# Tuning a helical minibinder against a BetI-type repressor domain

The starting design is a 92-residue minibinder with four helices, three of which rest against a mostly helical site. Its target is a BetI-type transcriptional repressor C-terminal domain-containing protein from Actinomycetes. Nothing here has been made or tested, so all structures and binding effects are predictions.

Target: MAAALDTISGETVRDAAGHTVAVDELLRCVVQAWSEVLRNDEVRGPAAEGFEKVRASIADALRRGRAAGAVPAAVDPDRGARVVMGLLHGFLLQRVAFGLTDTTGFADDLRAGLIL

Starting binder: SEEELKAVVEESAEDLEEFEAAAADEEPDDEEDEEQLSAFADKLLEFLGAPAIEFILTMSREVQKKGIIKNKRNRRILRMFFRILVEKLLAQ

Modelled complex:
């Protein structure tokens, strides 16, 4: 869970040589795939099923984090996973569209948002 | 399930051959890009379950088949990521 958050929020910022390009370009492809979901009714159903599979994986990670004490006991892993997906997609859009790559405190702020 | 993922991996390996053949005249794959994408794929495999990985493969195949990505570099990156993920899954 935390590493998945770090992957989107932290590790896509820059490698040691200053090149973040491949992962950022892959993330641009993800945004464009959403465009197809929006305009193609035949894709929407299967895409929703796939989104649910990713959400369920995140929910499992939240369960493990809660059992380990890293995620607060008040967090419902199943609902929290959708919140996490929403926040990650929002950060993704800011990053690829506007170059907003600062991840300082993002993981902590994300966790704080799960308990509001 | 893992059984469903295994079937999708085999189908994806077949599609990969077609995608690679279509890209044969394009720029060679960049080693630095491959390293970055490989590290990212490793993290996805570590933290996502089989159903989520299955979805990623299926959506990547669909996006590539429909030609949604118009930018040549982005298409190459998606194809490289797809190849890397398939190869890692076949090695398991």
């Amino acid at each position: 869970m935390a590493a998945a958050l770090d992957t989107i929020s932290g590790e896509t910022v820059r490698d040691a040589a200053g090149h973040t390009v491949a992962v950022d370009e892959l993330l641009r492809c993800v945004v464009q795939a959403w465009s197809e979901v929006l305009r193609n009714d035949e894709v929407r159903g299967p895409a929703a099923e796939g989104f649910e599979k990713v959400r369920a994986s995140i929910a499992d990670a939240l369960r493990r984090g809660r059992a380990a004490g890293a995620v607060p006991a008040a967090v419902d892993p199943d609902r929290g996973a959708r919140v996490v997906m929403g926040l990650l997609h929002g950060f993704l859009l800011q990053r690829v569209a506007f170059g907003l790559t600062d991840t300082t405190g993002f993981a902590d702020d994300l966790r704080a948002g799960l308990i509001l | 399930s893992e059984e469903e993922l295994k079937a999708v991996v085999e189908e994806s390996a077949e599609d990969l051959e077609e995608f690679e053949a279509a890209a044969a005249d394009e720029e060679p794959d960049d080693e630095e890009d491959e390293e970055q994408l490989s590290a990212f794929a490793d993290k996805l495999l570590e933290f996502l379950g089989a159903p989520a990985i299955e979805f990623i493969l299926t959506m990547s195949r669909e996006v590539q088949k429909k030609g949604i990505i118009k930018n040549k570099r982005n298409r190459r990156i998606l194809r490289m990521f797809f190849r890397i993920l398939v190869e890692k899954l076949l090695a398991q």

The binder's helices 2 and 4 cover the target's A22, V23 and L26, while helix 3 lies along its G50, K53 and V54. Salt bridges reach the target's E11, E25 and K53. Each variant is built on the current lead and compared with it.

## F40H, R73F and I77Y

F40 packs on the target's V23 and L26, R73 pairs with its E25, and I77 touches its A22, E25 and L26. Is this trio a help or a liability?

A predicted liability. The pose shifts, F73 has no steady partner, and neither H40 nor Y77 reaches the target's L26. Losing both hydrophobic cover and a salt bridge probably hurts.

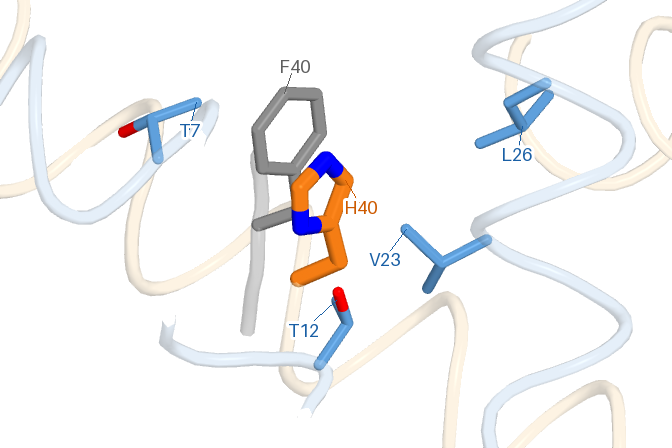
F40H near target T7, T12, V23 and L26, with the old side chain gray, the new one orange and target residues blue. Dashes in these pictures mark polar contacts in a single prediction; some don't hold up in repeat predictions, and the text doesn't count them.

## K43L, E54A and F81L

K43 and E54 form salt bridges with the target's E11 and K53, and F81 rests on its L26. Is this variant tighter or looser?

Looser, by prediction. L81 still meets the target's L26 and L43 finds its T7, but both salt bridges vanish. The lost pairings or the smaller side chain at 81 could be responsible.

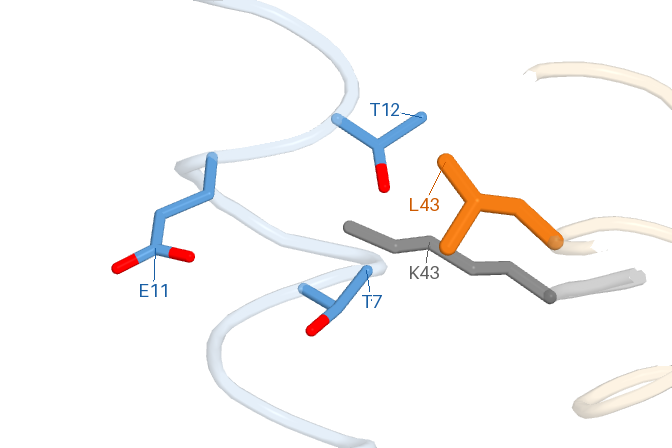
K43L beside target T7, E11 and T12.

## L37F, K66A and K70Q

L37 sits on the target's A22 and L26. K66 grazes its E36, N40 and V43, and K70 its Q32. Do these mutations cost affinity?

Yes, predicted affinity falls sharply. The binder cannot be placed reliably, so there are no contacts to explain the drop.

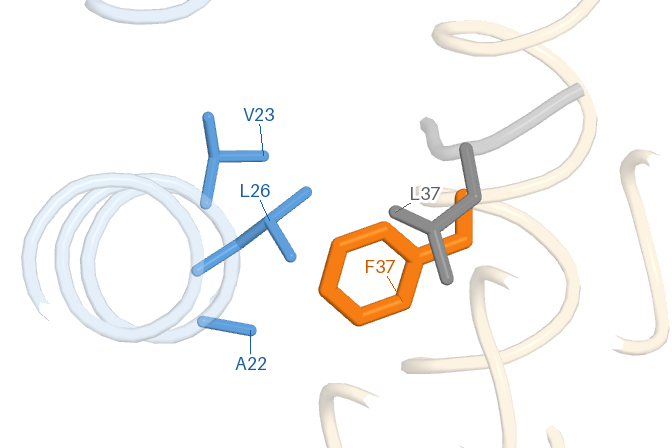
L37F with target A22, V23 and L26.

## N74E

N74, on helix 4, only brushes the target's E25, R28, C29 and Q32. What does glutamate do here?

It improves predicted binding and becomes the current lead. E74 forms a salt bridge with the target's R28 and a hydrogen bond with its Q32. The extra length and negative charge seem to suit these polar neighbours.

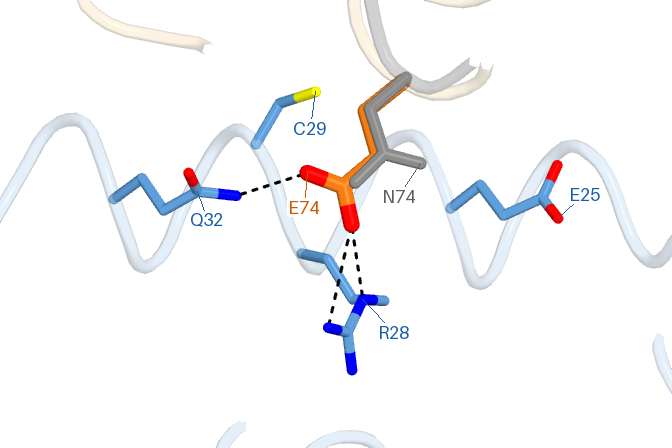
N74E among target E25, R28, C29 and Q32.

## E74V

Does binding survive when valine replaces E74, the partner of the target's R28 and Q32?

No, it is predicted to weaken greatly. V74 packs on the target's E25 but loses both polar links, and the binder's R73 stops packing there. Short, nonpolar valine can neither pair charges nor hydrogen-bond through its side chain, which likely explains the fall.

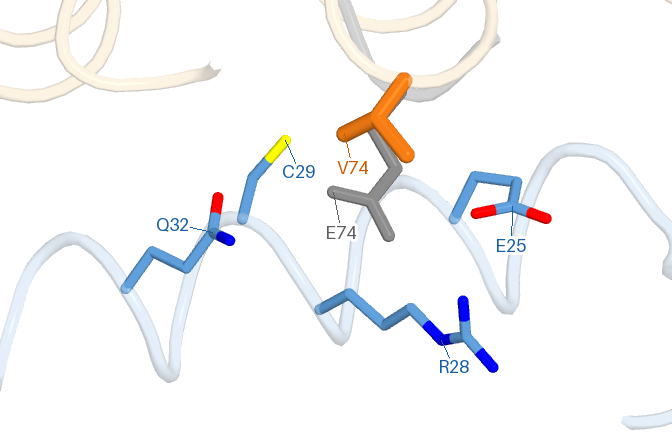
E74V among target E25, R28, C29 and Q32.

## L37I, K43Q and F47M

In the current lead, L37 touches the target's A22 and L26, K43 skims its T7, and F47 rests on its A3 and A4. Do these mutations help or hurt?

Neither, by prediction, so the lead stays. I37 packs on the target's A22 and V23, Q43 on its T7, and M47 on its A4. Similar packing apparently serves just as well.

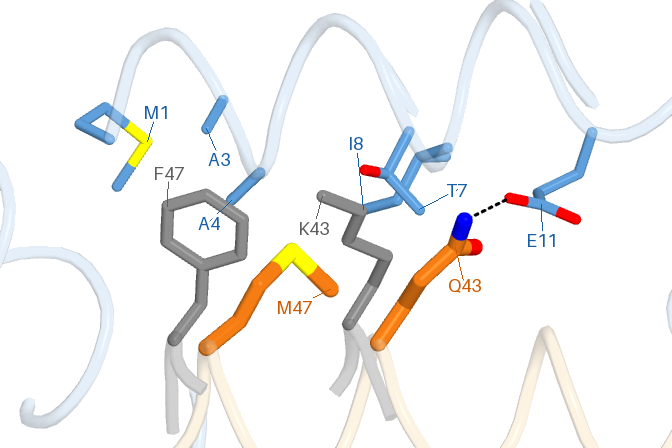
F47M and K43Q near target M1, A3, A4, T7, I8 and E11.

## V8A

V8, on helix 1, has no lasting contact with the target. Does alanine make binding tighter or looser?

Neither, as predicted affinity matches the lead. A8 also stays clear of the target, probably why the change matters little.

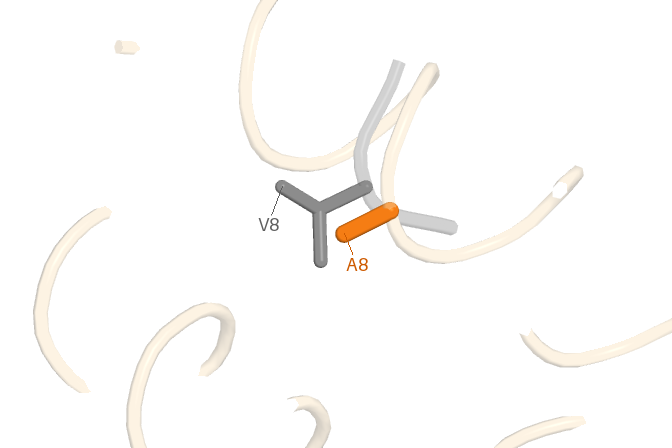
V8A, with no target residue close enough to draw.

## E54A, I69L and E74M

E54 pairs with the target's K53, I69 packs on its C29 and Q32, and E74 holds its R28 and Q32. Do we lose affinity here?

Yes, predicted affinity drops. L69 keeps the same partners, but A54 loses contact, and M74 only packs on the target's R28 and C29. Packing seems a poor substitute for the lost polar links.

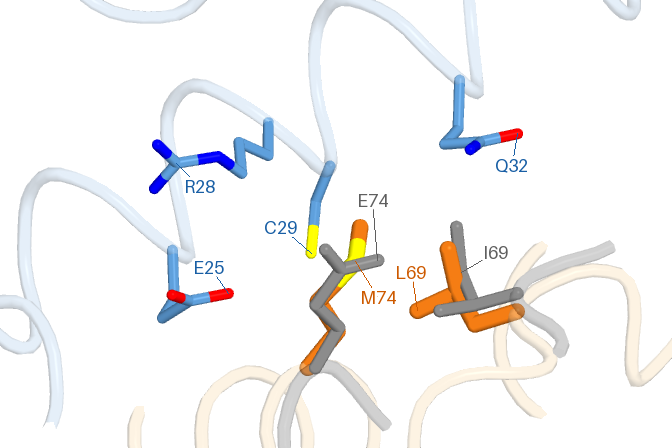
E74M and I69L with target E25, R28, C29 and Q32.

## K43A

K43 makes only glancing contact with the target's T7 in this lead. What happens with alanine?

Predicted binding is unchanged. A43 grazes the same residue, suggesting that lysine contributes little in this setting.

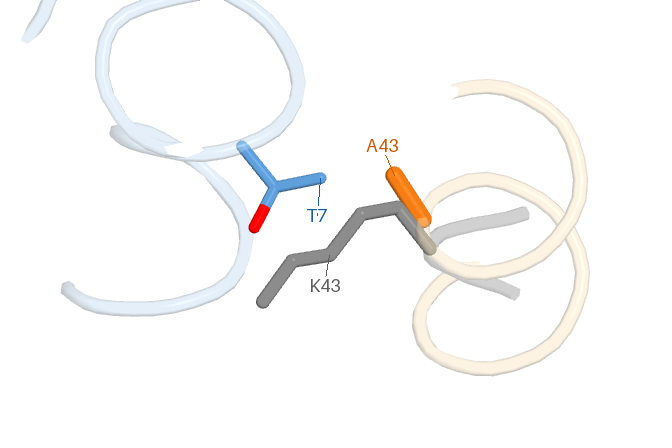
K43A beside target T7.

## K66H

K66 lies loosely against the target's N40 and V43. Does binding survive a histidine?

Yes, it is predicted to hold, and the lead stays. H66 hydrogen-bonds to the target's E36 and packs on its V43. Meanwhile, the binder's G49 and A52 let go of the target's S57 and V54, so gains and losses may cancel.

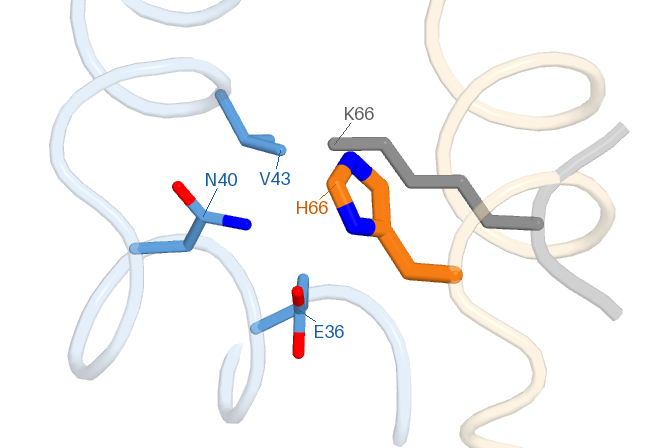
K66H near target E36, N40 and V43.

## Q36D

Q36 packs on the target's A22 and hydrogen-bonds to its backbone. Is aspartate an asset or a liability?

Neither, in the model. D36 instead packs on and hydrogen-bonds to T20 in the target's loop, apparently an even trade.

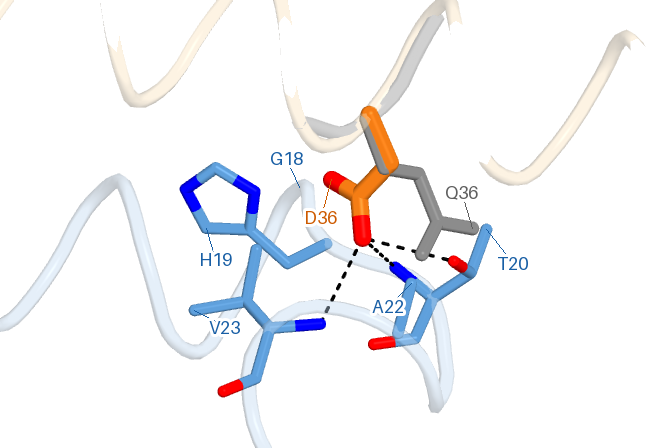
Q36D near target G18, H19, T20, A22 and V23, with the old binder laid onto the new pose.

## F40Y, F55M and I77F

F40 covers the target's V23 and L26, F55 its G50 and V54, and I77 its A22, E25 and L26. Is this variant tighter or looser?

It is computed to be looser. Y40 gains contacts, including a hydrogen bond to the target's I8 backbone. However, M55 moves off the target's V54 and F77 misses its L26. These hydrophobic losses may outweigh the gains.

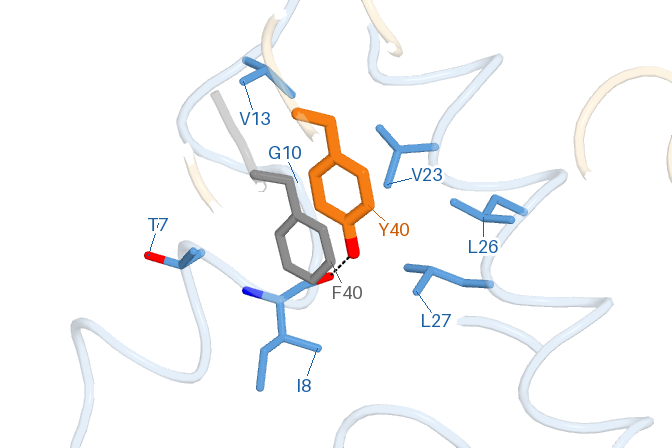
F40Y with target T7, I8, G10, V13, V23, L26 and L27.

## E32Q, A52G and E74Q

The binder's E32 has no steady partner, A52 touches the target's V54, and E74 links to its R28 and Q32. Do these mutations cost affinity?

No, predicted affinity is kept, and the lead stays. The new residues at 32 and 52 make only slight contact. Q74 loses the salt bridge but hydrogen-bonds to the target's E25 and Q32, hinting that polar bonding matters more here than charge.

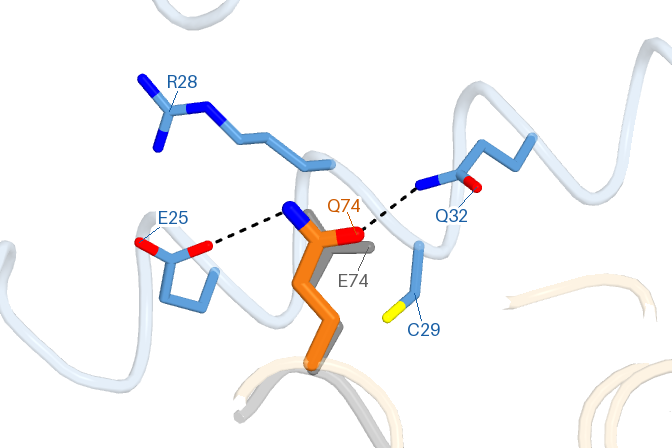
E74Q among target E25, R28, C29 and Q32.

## G49P, F55H and E62V

G49 hydrogen-bonds through its backbone to the target's S57, F55 lies on its G50 and V54, and E62 has no steady partner. How does this variant fare?

Predicted binding improves, making it the current lead. P49 gives up the hydrogen bond, but H55 adds the target's A47. V62 packs on the target's V43 and P46, and the binder's M59 also reaches P46. Helix 3 seems better seated on this nonpolar stretch, though this variant alone cannot apportion credit.

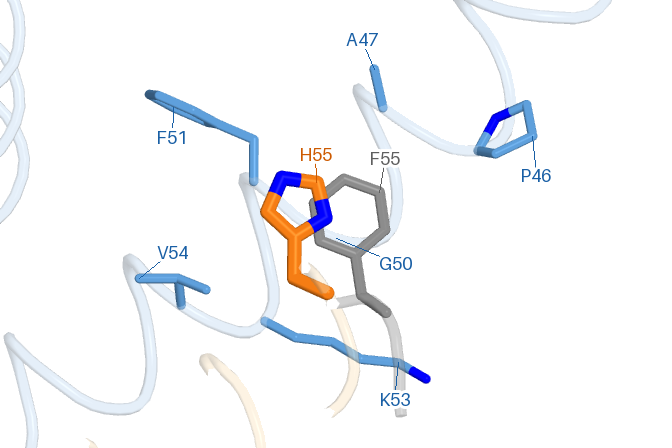
F55H with target P46, A47, G50, F51, K53 and V54.

## Q36D, K43F and P51L

Q36 now hydrogen-bonds to the target's backbone at H19, V21 and A22. K43 touches the target's E11, and P51 its K53 and S57. Does binding survive these mutations intact?

No, it weakens in the model. D36 loses those hydrogen bonds, F43 finds no partner, and L51 keeps only the target's K53. Q36D was neutral in the earlier lead, so either its context matters or the other mutations are responsible.

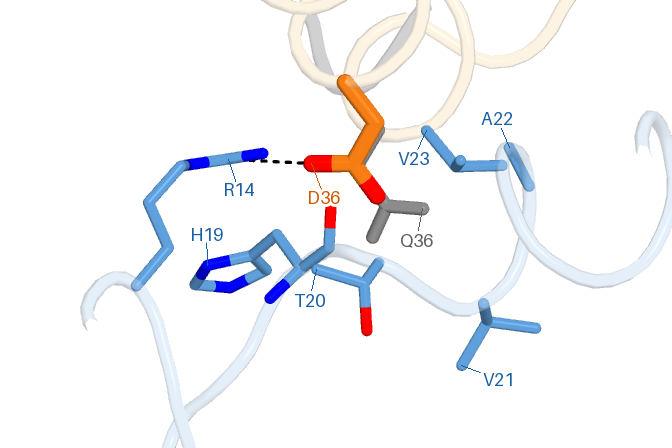
Q36D near target R14, H19, T20, V21, A22 and V23.

## H55F

H55 rests on the target's A47, G50 and V54. Does restoring phenylalanine help or hurt?

It hurts predicted binding. F55 touches the same residues, but the binder's M59 and V62 leave the target's P46, and K66 stops packing on its E42. Histidine's smaller, more polar ring may let the rest of helix 3 settle closer.

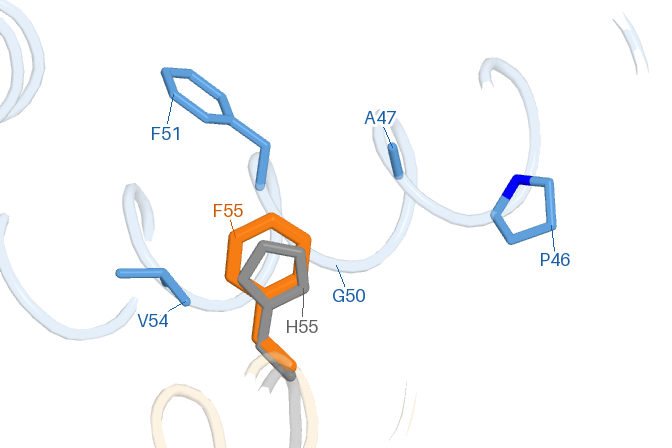
H55F with target P46, A47, G50, F51 and V54.

## L37F, E54V and F81Y

L37 touches the target's A22, E54 pairs with its K53, and F81 packs on its L26. Is this variant tighter or looser?

Looser, by prediction. Y81 keeps its partner and F37 adds the target's V23 and L26, but the binder's Q36 and I77 stop packing on the target's A22. V54 also loses the salt bridge. Crowding, the missing charge or both may be at fault.

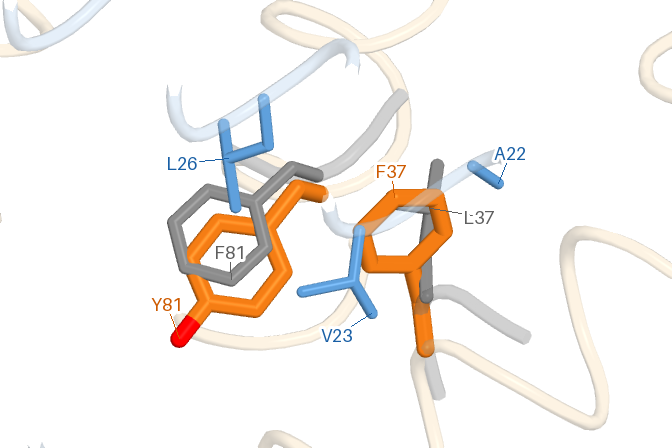
L37F and F81Y with target A22, V23 and L26.

## What this target wants

The best design carries N74E, G49P, F55H and E62V. It is predicted to bind far better than the start, with a confidently modelled interface.

Final binder: SEEELKAVVEESAEDLEEFEAAAADEEPDDEEDEEQLSAFADKLLEFLPAPAIEHILTMSRVVQKKGIIKNKRERRILRMFFRILVEKLLAQ

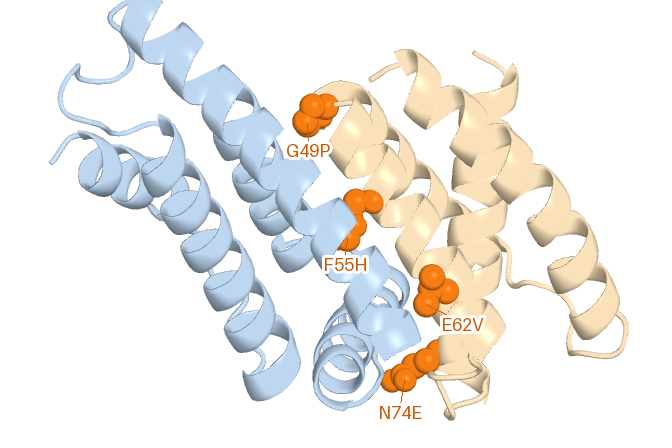
The final complex, with the target pale blue, the binder pale orange and side chains that differ from the start as orange spheres.

The predictions most clearly favor two features. One is a long polar side chain at binder position 74, facing the target's R28 and Q32. Glutamate works, glutamine appears tolerated, and valine should be avoided. The other is histidine over phenylalanine at 55, in a helix 3 whose nonpolar M59 and V62 cover the target's P46.

They also favor keeping the binder's hydrophobic L37, F40, I77 and F81 over the target's A22, V23 and L26, and its charged E54 and R73 opposite the target's K53 and E25. Variants that put aromatic rings at 37 or 77, or remove those charges, all fare worse, though each carries other mutations too. Binder positions 8, 36, 43 and 66 each tolerate a single substitution in the earlier lead, and extra contacts alone do not guarantee better predicted binding.